Student: What surface does this minibinder cover on the small oxygenase component of salicylate 5-hydroxylase from Pseudomonadota?

Tutor: It lies across two loop stretches and a neighboring helix, which offer exposed backbone, hydrophobic side chains and some charges. All structures and binding changes here are computed, not measured.

Student: The target sequence is MTTYRIDVEVRFEIEDLYAEYADVLDTEELERWPKLFVADAFYDVIPRENYERDMPLAIMRCESRAMMQDRVRAIRETLMFEPRFLRHLISSIRITANGSDEFDVTANYAVLETLSDEMTKVLNAGRYVDKLVREDGKLRFKQKRCVYDSSVVPNSLVYPI

The starting binder is MRKYQIAGERIKFTKDGFTFYSLRGEYEENEDGTYDVDIKIFAIDKDGEYELEEFSFIAKSPEDIVKQTVKIFDDFINS

Predicted structure:
Amino acid sequence: MTTYRIDVEVRFEIEDLYAEYADVLDTEELERWPKLFVADAFYDVIPRENYERDMPLAIMRCESRAMMQDRVRAIRETLMFEPRFLRHLISSIRITANGSDEFDVTANYAVLETLSDEMTKVLNAGRYVDKLVREDGKLRFKQKRCVYDSSVVPNSLVYPI
Amino acid sequence: MRKYQIAGERIKFTKDGFTFYSLRGEYEENEDGTYDVDIKIFAIDKDGEYELEEFSFIAKSPEDIVKQTVKIFDDFINS
Repeated sequence: MTTYRIDVEVRFEIEDLYAEYADVLDTEELERWPKLFVADAFYDVIPRENYERDMPLAIMRCESRAMMQDRVRAIRETLMFEPRFLRHLISSIRITANGSDEFDVTANYAVLETLSDEMTKVLNAGRYVDKLVREDGKLRFKQKRCVYDSSVVPNSLVYPI
Repeated sequence: MRKYQIAGERIKFTKDGFTFYSLRGEYEENEDGTYDVDIKIFAIDKDGEYELEEFSFIAKSPEDIVKQTVKIFDDFINS
């Protein structure tokens, strides 16, 4: 592996982007979520088996920032039935530079969910398989694939992972 | 035998708002190389989550699973 020598400043920028990503979703500031992506970005949440077989069967698929904006509107217009707390835990960030302004990044994730009067549980866990690009001096997602490990997910899982 | 997950989603925009359609299912390979496929379609809206329909079919390949699933899903939500 010949890409482990990235600038420490770039590594911190990438880590800050993942921290911001987690914060945006955990605080439910959903209108900020699409802004973390470029206009022609790709996003999905996909079972590991389908990812490994390159099968396009995913539970959330957005092929542009505009589609992400549509999802945010749909979520906002759908009433939530009970309060909950979400917590994104993102770790084991590995970075490969592809030229001066593009990065392939993988990271582990676990999203914890806590409902009233219930134990905290793991809602979804897996690996981010991402592409980052620098746009106007700022890192944004060009691709984010949330490759989850479980064989079952809630039918109503619509909130971004 | 090994079961594989099928998952899908569509968002339908109507004059009355948005509905999320969720598809969940599984498939299993038969001895003759075909696949038994079972899928369920759910709706999620402001009133809750509820199962709309179930479908079962036989597919001849993994690619055929995707093709038939997508066709069934899209035909159902556009009907």

Each variant is compared with the parent, the best design so far. What happens on changing binder phenylalanine 18 to tryptophan?

Tutor: It ranks worse. Phe18, on the second strand, rests against target Arg73, Ala74 and Glu77. The variant has no reliable pose, so how the larger ring sits is unclear.

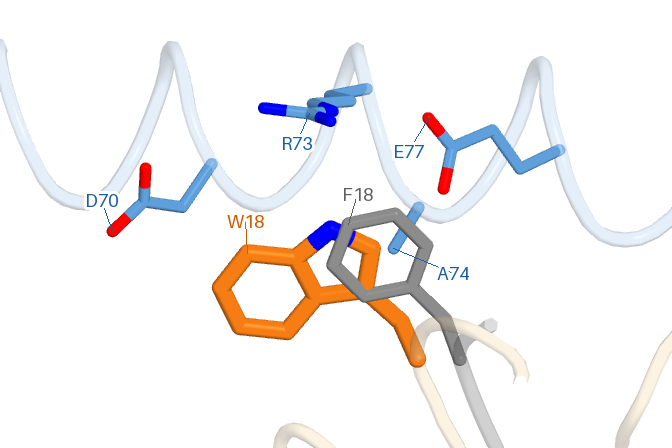
Phenylalanine 18 to tryptophan near target Arg73, Ala74 and Glu77, with the old side chain gray, the new one orange and target residues blue. In every panel, a dashed line is a polar contact in that particular model; a bond that most other predictions lack is treated as absent in the text.

Student: And glutamate 9 to valine?

Tutor: That is predicted to be harmful. Glu9, on the first strand, touches target Ile59 and forms a salt bridge with Arg71. Valine cannot pair with that charge, which may be why the pose becomes uncertain.

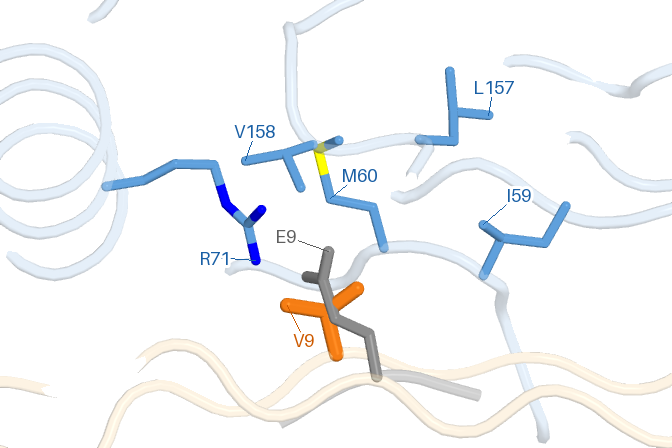
Glutamate 9 to valine near target Ile59 and Arg71.

Student: Glycine 17 to glutamate?

Tutor: It scores below the parent, without a dependable pose. This loop glycine has no lasting target contact, so contacts don't explain the result.

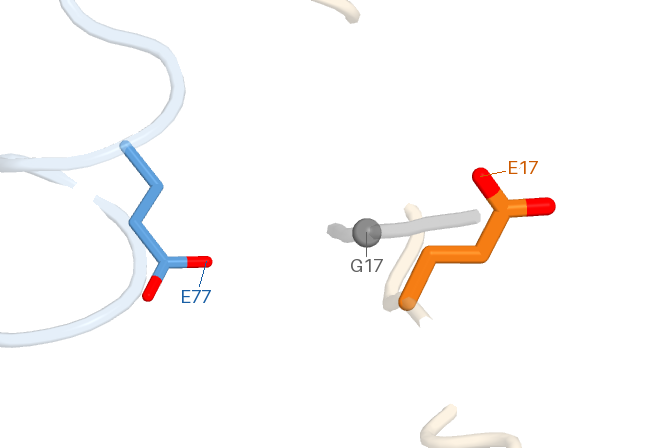
Glycine 17 to glutamate near target Glu77.

Student: What about isoleucine 44 to glutamate?

Tutor: It underperforms in silico. Ile44, on the third strand, leans on target Ser156. The variant cannot be placed confidently; perhaps a charge is costly in that partly covered spot.

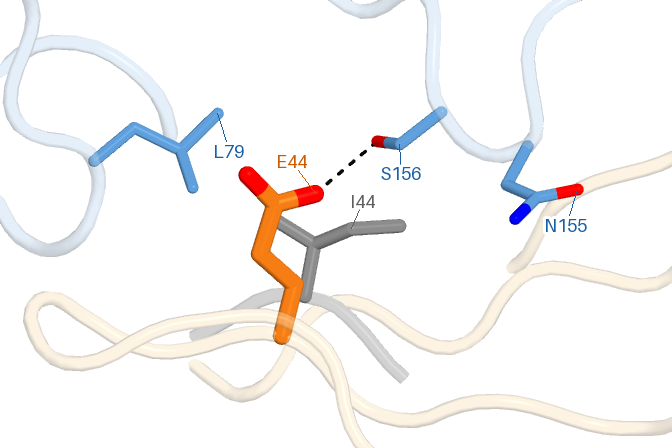
Isoleucine 44 to glutamate near target Asn155 and Ser156.

Student: Lysine 46 to methionine?

Tutor: This ranks worse, with an uncertain pose. The loop lysine only grazes target Thr78 and Leu79, which offers little explanation.

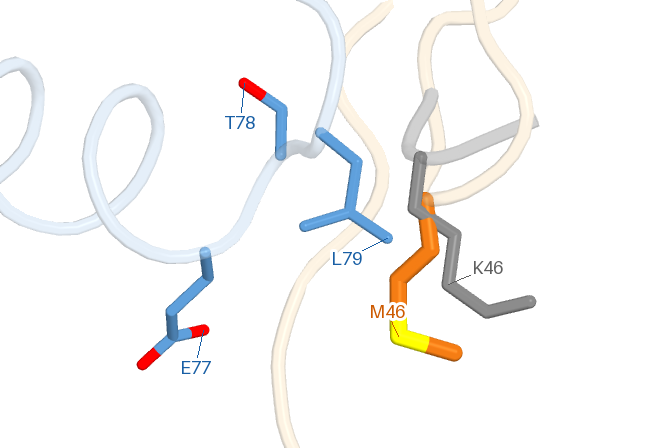
Lysine 46 to methionine near target Thr78 and Leu79.

Student: Phenylalanine 20 to serine, with glycine 48 to valine?

Tutor: The pair is predicted to be harmful. Phe20, on the second strand, covers hydrophobic target Ala74, Ile75 and Val158, while Gly48 has no regular contact. Serine is probably too small for that patch, but the pose is unreliable and either mutation could be responsible.

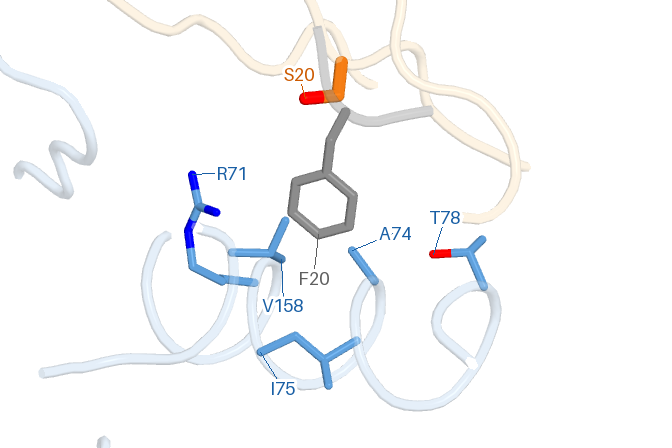
Phenylalanine 20 to serine near target Ala74, Ile75 and Val158.

Student: Phenylalanine 20 to arginine, with aspartate 47 to glycine?

Tutor: Again the variant scores below the parent and has no clear pose. Asp47 is a loop residue without a persistent contact. Both replacements of Phe20 suggest its patch prefers a hydrophobic ring, though neither comes alone.

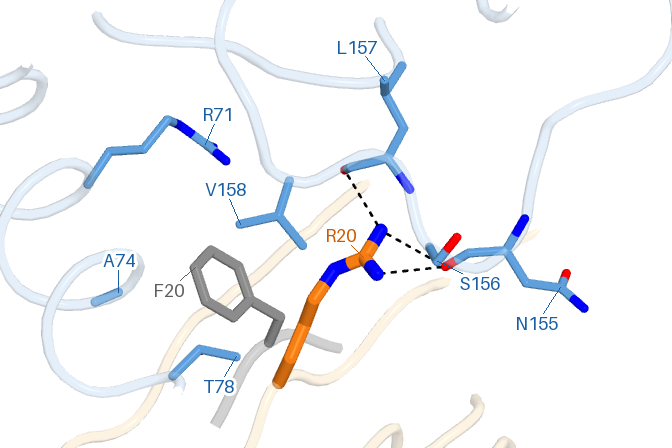
Phenylalanine 20 to arginine near target Arg71, Ala74 and Val158.

Student: Glutamate 9 to aspartate, with serine 22 to asparagine?

Tutor: This ranks far better and becomes the parent. Asp9 keeps the Ile59 contact and Arg71 salt bridge, and adds contact with target Met60 and a hydrogen bond to the backbone of Arg61. On the second strand, Ser22 bonds to the backbone of target Asn155, whereas Asn22 reaches that of Leu157 too. An amide can both donate and accept hydrogen bonds, which suits exposed backbone, but the credit cannot be divided.

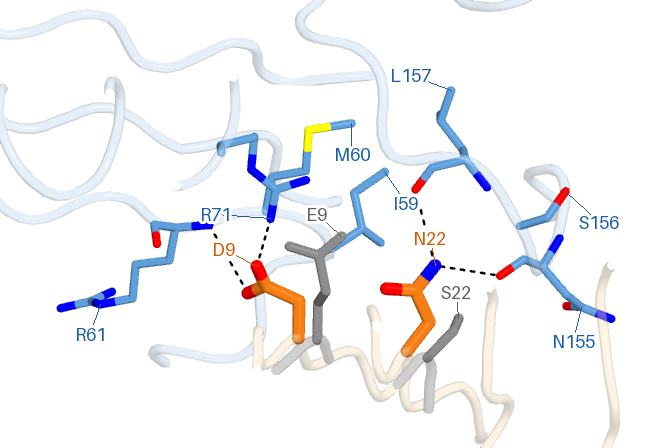
Glutamate 9 to aspartate and serine 22 to asparagine near target Arg61, Arg71, Asn155 and Leu157.

Student: Tyrosine 4 to serine, with asparagine 22 to threonine?

Tutor: Together they underperform in silico. In the binder's opening loop, Ser4 replaces tyrosine's packing against target Glu49 with a hydrogen bond. Thr22 loses asparagine's backbone bonds and merely brushes target Asn155 and Val158, possibly for lack of reach. Either change could matter.

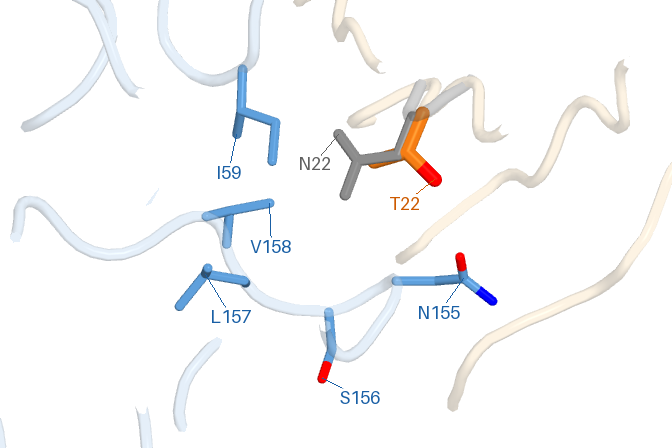
Asparagine 22 to threonine near target Asn155, Leu157 and Val158.

Student: Glycine 8 to aspartate, with phenylalanine 18 to tryptophan?

Tutor: The combination is predicted to be helpful, and both mutations carry forward. Gly8 makes a backbone hydrogen bond with target Ala58, while Asp8 only skims that loop. Trp18 keeps phenylalanine's helix packing, extends it to target Asp70, and gives up a backbone bond to Thr78 while gaining a hydrogen bond to Glu77, as its ring NH allows. Tryptophan alone ranks worse in the starting design, so any benefit seems to depend on Asp8, Asp9 or Asn22.

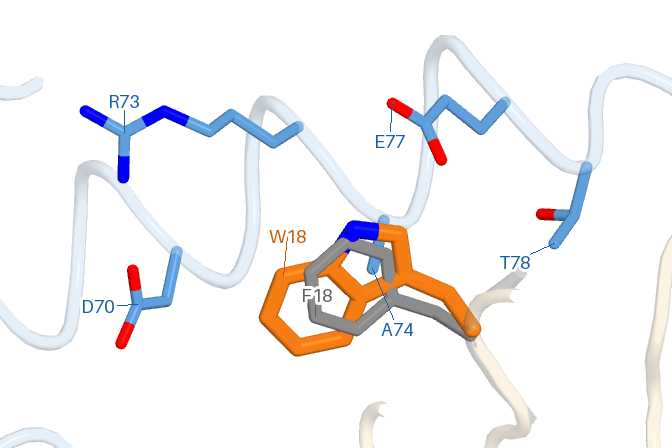
Phenylalanine 18 to tryptophan near target Asp70, Arg73, Ala74 and Glu77.

Student: Alanine 7 to isoleucine?

Tutor: It outperforms the parent in silico and replaces it. This first-strand position keeps its backbone hydrogen bond with target Ala58, and now also nestles against Pro47, Ala58 and Ile59. The branched side chain suits a strand and probably fills hydrophobic space that alanine leaves open. Nearby, binder Tyr4 moves from target Glu49 to Met55, and binder Gln5 gains a hydrogen bond to that glutamate.

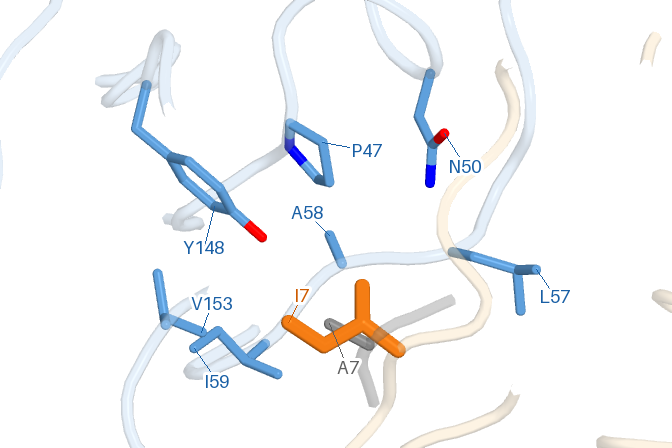
Alanine 7 to isoleucine near target Pro47, Ala58 and Ile59.

Student: Phenylalanine 42 to leucine?

Tutor: That scores far below the parent. Phe42, on the third strand, lies against target Asn155, a contact leucine fails to hold. The pose shifts, and binder Tyr4 and Gln5 lose contacts too, suggesting the broad ring helps seat the whole binder.

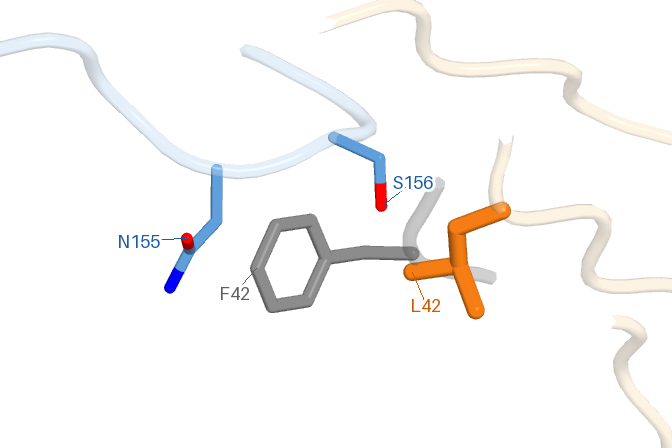
Phenylalanine 42 to leucine near target Asn155 and Ser156.

Student: The binder's glutamate 49 to aspartate?

Tutor: It is predicted to be harmless but no improvement, so the parent stays. This fourth-strand glutamate makes only glancing contact with target Asn155 and Ser156, so the shorter acid apparently gives up little by losing it.

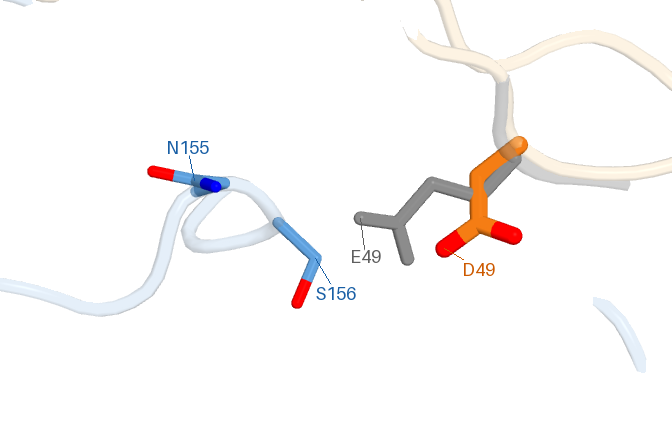
Binder glutamate 49 to aspartate near target Asn155 and Ser156.

Student: Glutamine 5 to leucine, with aspartate 45 to serine?

Tutor: This ranks far worse. Gln5 fits among target Pro47, Glu49, Tyr148 and Ser151, hydrogen bonding to Glu49, Tyr148 and the backbone of Ser150. Leucine keeps only the bond from its own backbone to target Asn50. Position 45 grazes target Thr78 either way, so the missing amide is the likelier cause, though it isn't isolated.

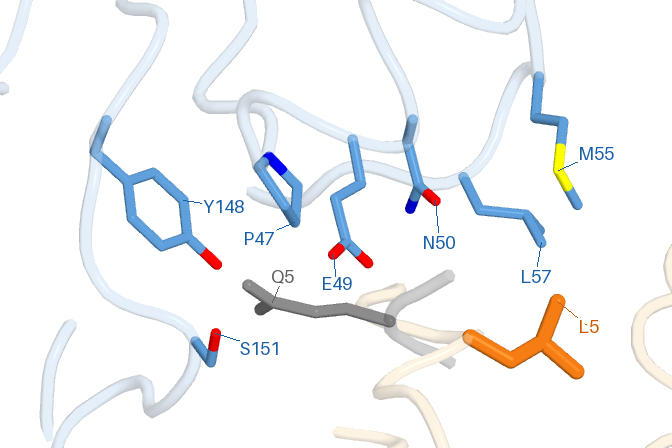
Glutamine 5 to leucine near target Pro47, Glu49, Tyr148 and Ser151.

Student: Arginine 24 to phenylalanine?

Tutor: The mutation is predicted to be very harmful. Arg24, on the second strand, touches target Asn155 and hydrogen bonds to the backbone of Pro154. Phenylalanine meets Val153 and Asn155 but cannot donate that bond, and binder Gln5 loses its bond to target Glu49. Hydrophobic contact seems a poor substitute here.

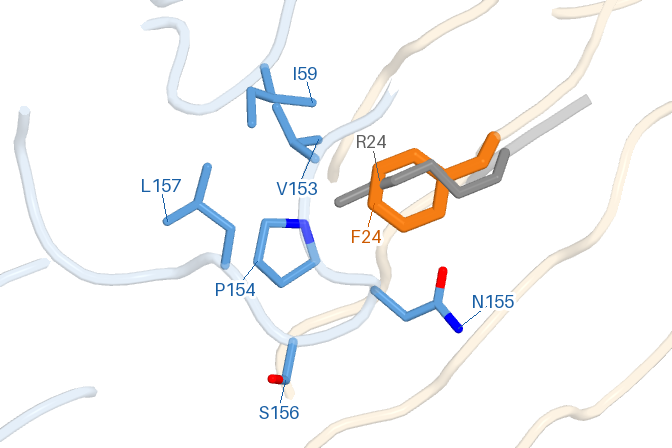
Arginine 24 to phenylalanine near target Val153, Pro154 and Asn155.

Student: Tyrosine 4 to phenylalanine, with asparagine 22 to threonine?

Tutor: The variant scores far below the parent. Tyr4 rests on target Arg53 and Met55, whereas Phe4 turns to Glu49. Thr22 again loses the backbone bond to target Asn155, and binder Gln5 loses contacts. Threonine is a recurring suspect, but it always comes with a change at position 4.

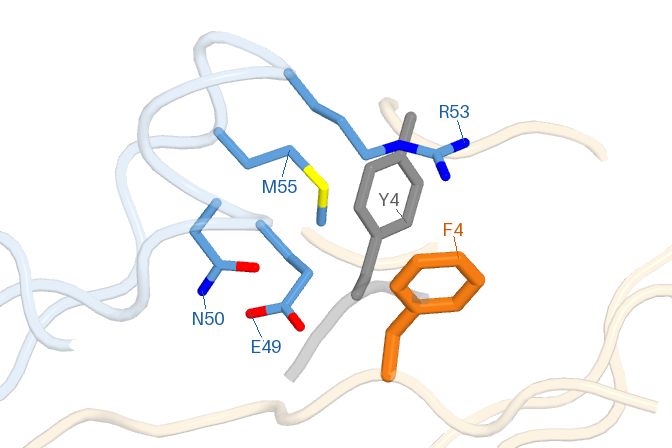
Tyrosine 4 to phenylalanine near target Glu49, Arg53 and Met55.

Student: Lysine 46 to tryptophan?

Tutor: It ranks about level and is not kept. Lysine skims target Glu77 and Thr78, and tryptophan skims Thr78 and Met80. Neither appears to find much to hold at this edge.

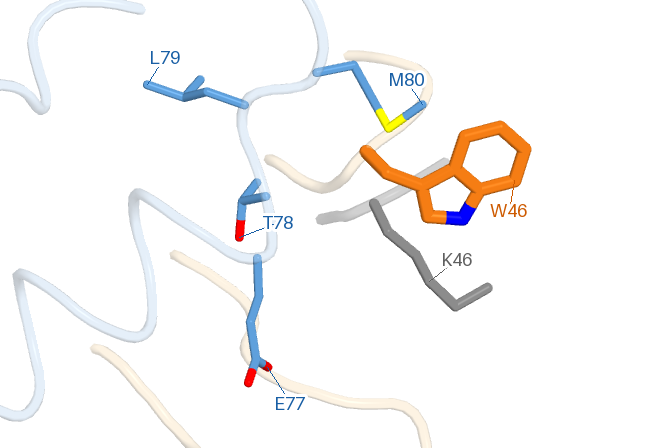
Lysine 46 to tryptophan near target Glu77, Thr78 and Met80.

Student: Arginine 24 to phenylalanine, with binder glutamate 49 to asparagine?

Tutor: They underperform badly in silico, leaving no trustworthy pose. Phe24 cannot make arginine's bond to target Pro154 and ranks far worse alone, so it could suffice as the cause. The effect of changing the lightly engaged glutamate is unclear.

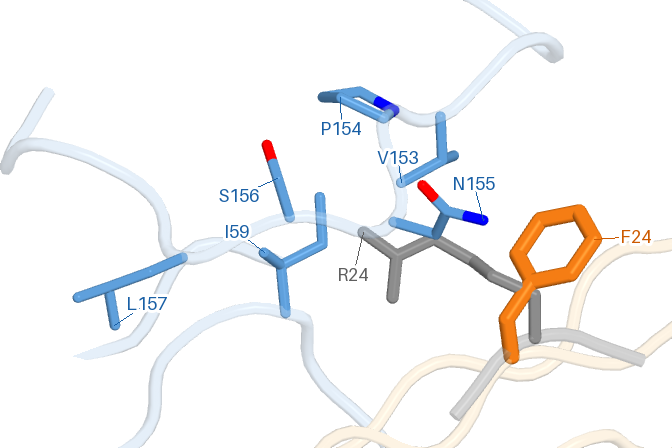
Arginine 24 to phenylalanine near target Pro154 and Asn155.

Student: Which design is best overall?

Tutor: The one carrying Ile7, Asp8, Asp9, Trp18 and Asn22, which ranks far better than the start and has a confidently predicted interface. Its sequence is MRKYQIIDDRIKFTKDGWTFYNLRGEYEENEDGTYDVDIKIFAIDKDGEYELEEFSFIAKSPEDIVKQTVKIFDDFINS

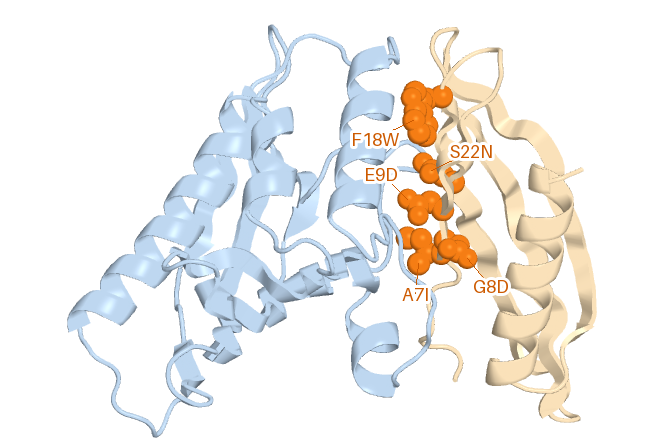
The whole final complex, with the target pale blue, the binder pale orange and side chains that differ from the start as orange spheres.

Student: So what does this target want from a binder?

Tutor: The predictions favor a strand that pairs with the backbone of target Ala58, with a branched hydrophobic residue at binder position 7 and an acid at 9 facing target Arg71. Against the target helix they favor aromatic rings: Phe20, and Trp18 when accompanied by Asp8, Asp9 and Asn22. The target loop from Ser150 to Val158 appears to want hydrogen bonds from binder Gln5, Asn22 and Arg24, with Phe42 and Ile44 lying against it. Binder Tyr4 is best kept, though it never changes alone.

They disfavor hydrophobic replacements at binder positions 5, 9 and 24, polar ones at 20, glutamate at 17 or 44, leucine at 42 and probably threonine at 22. The changes tried at peripheral positions 46 and 49 bring no predicted gain.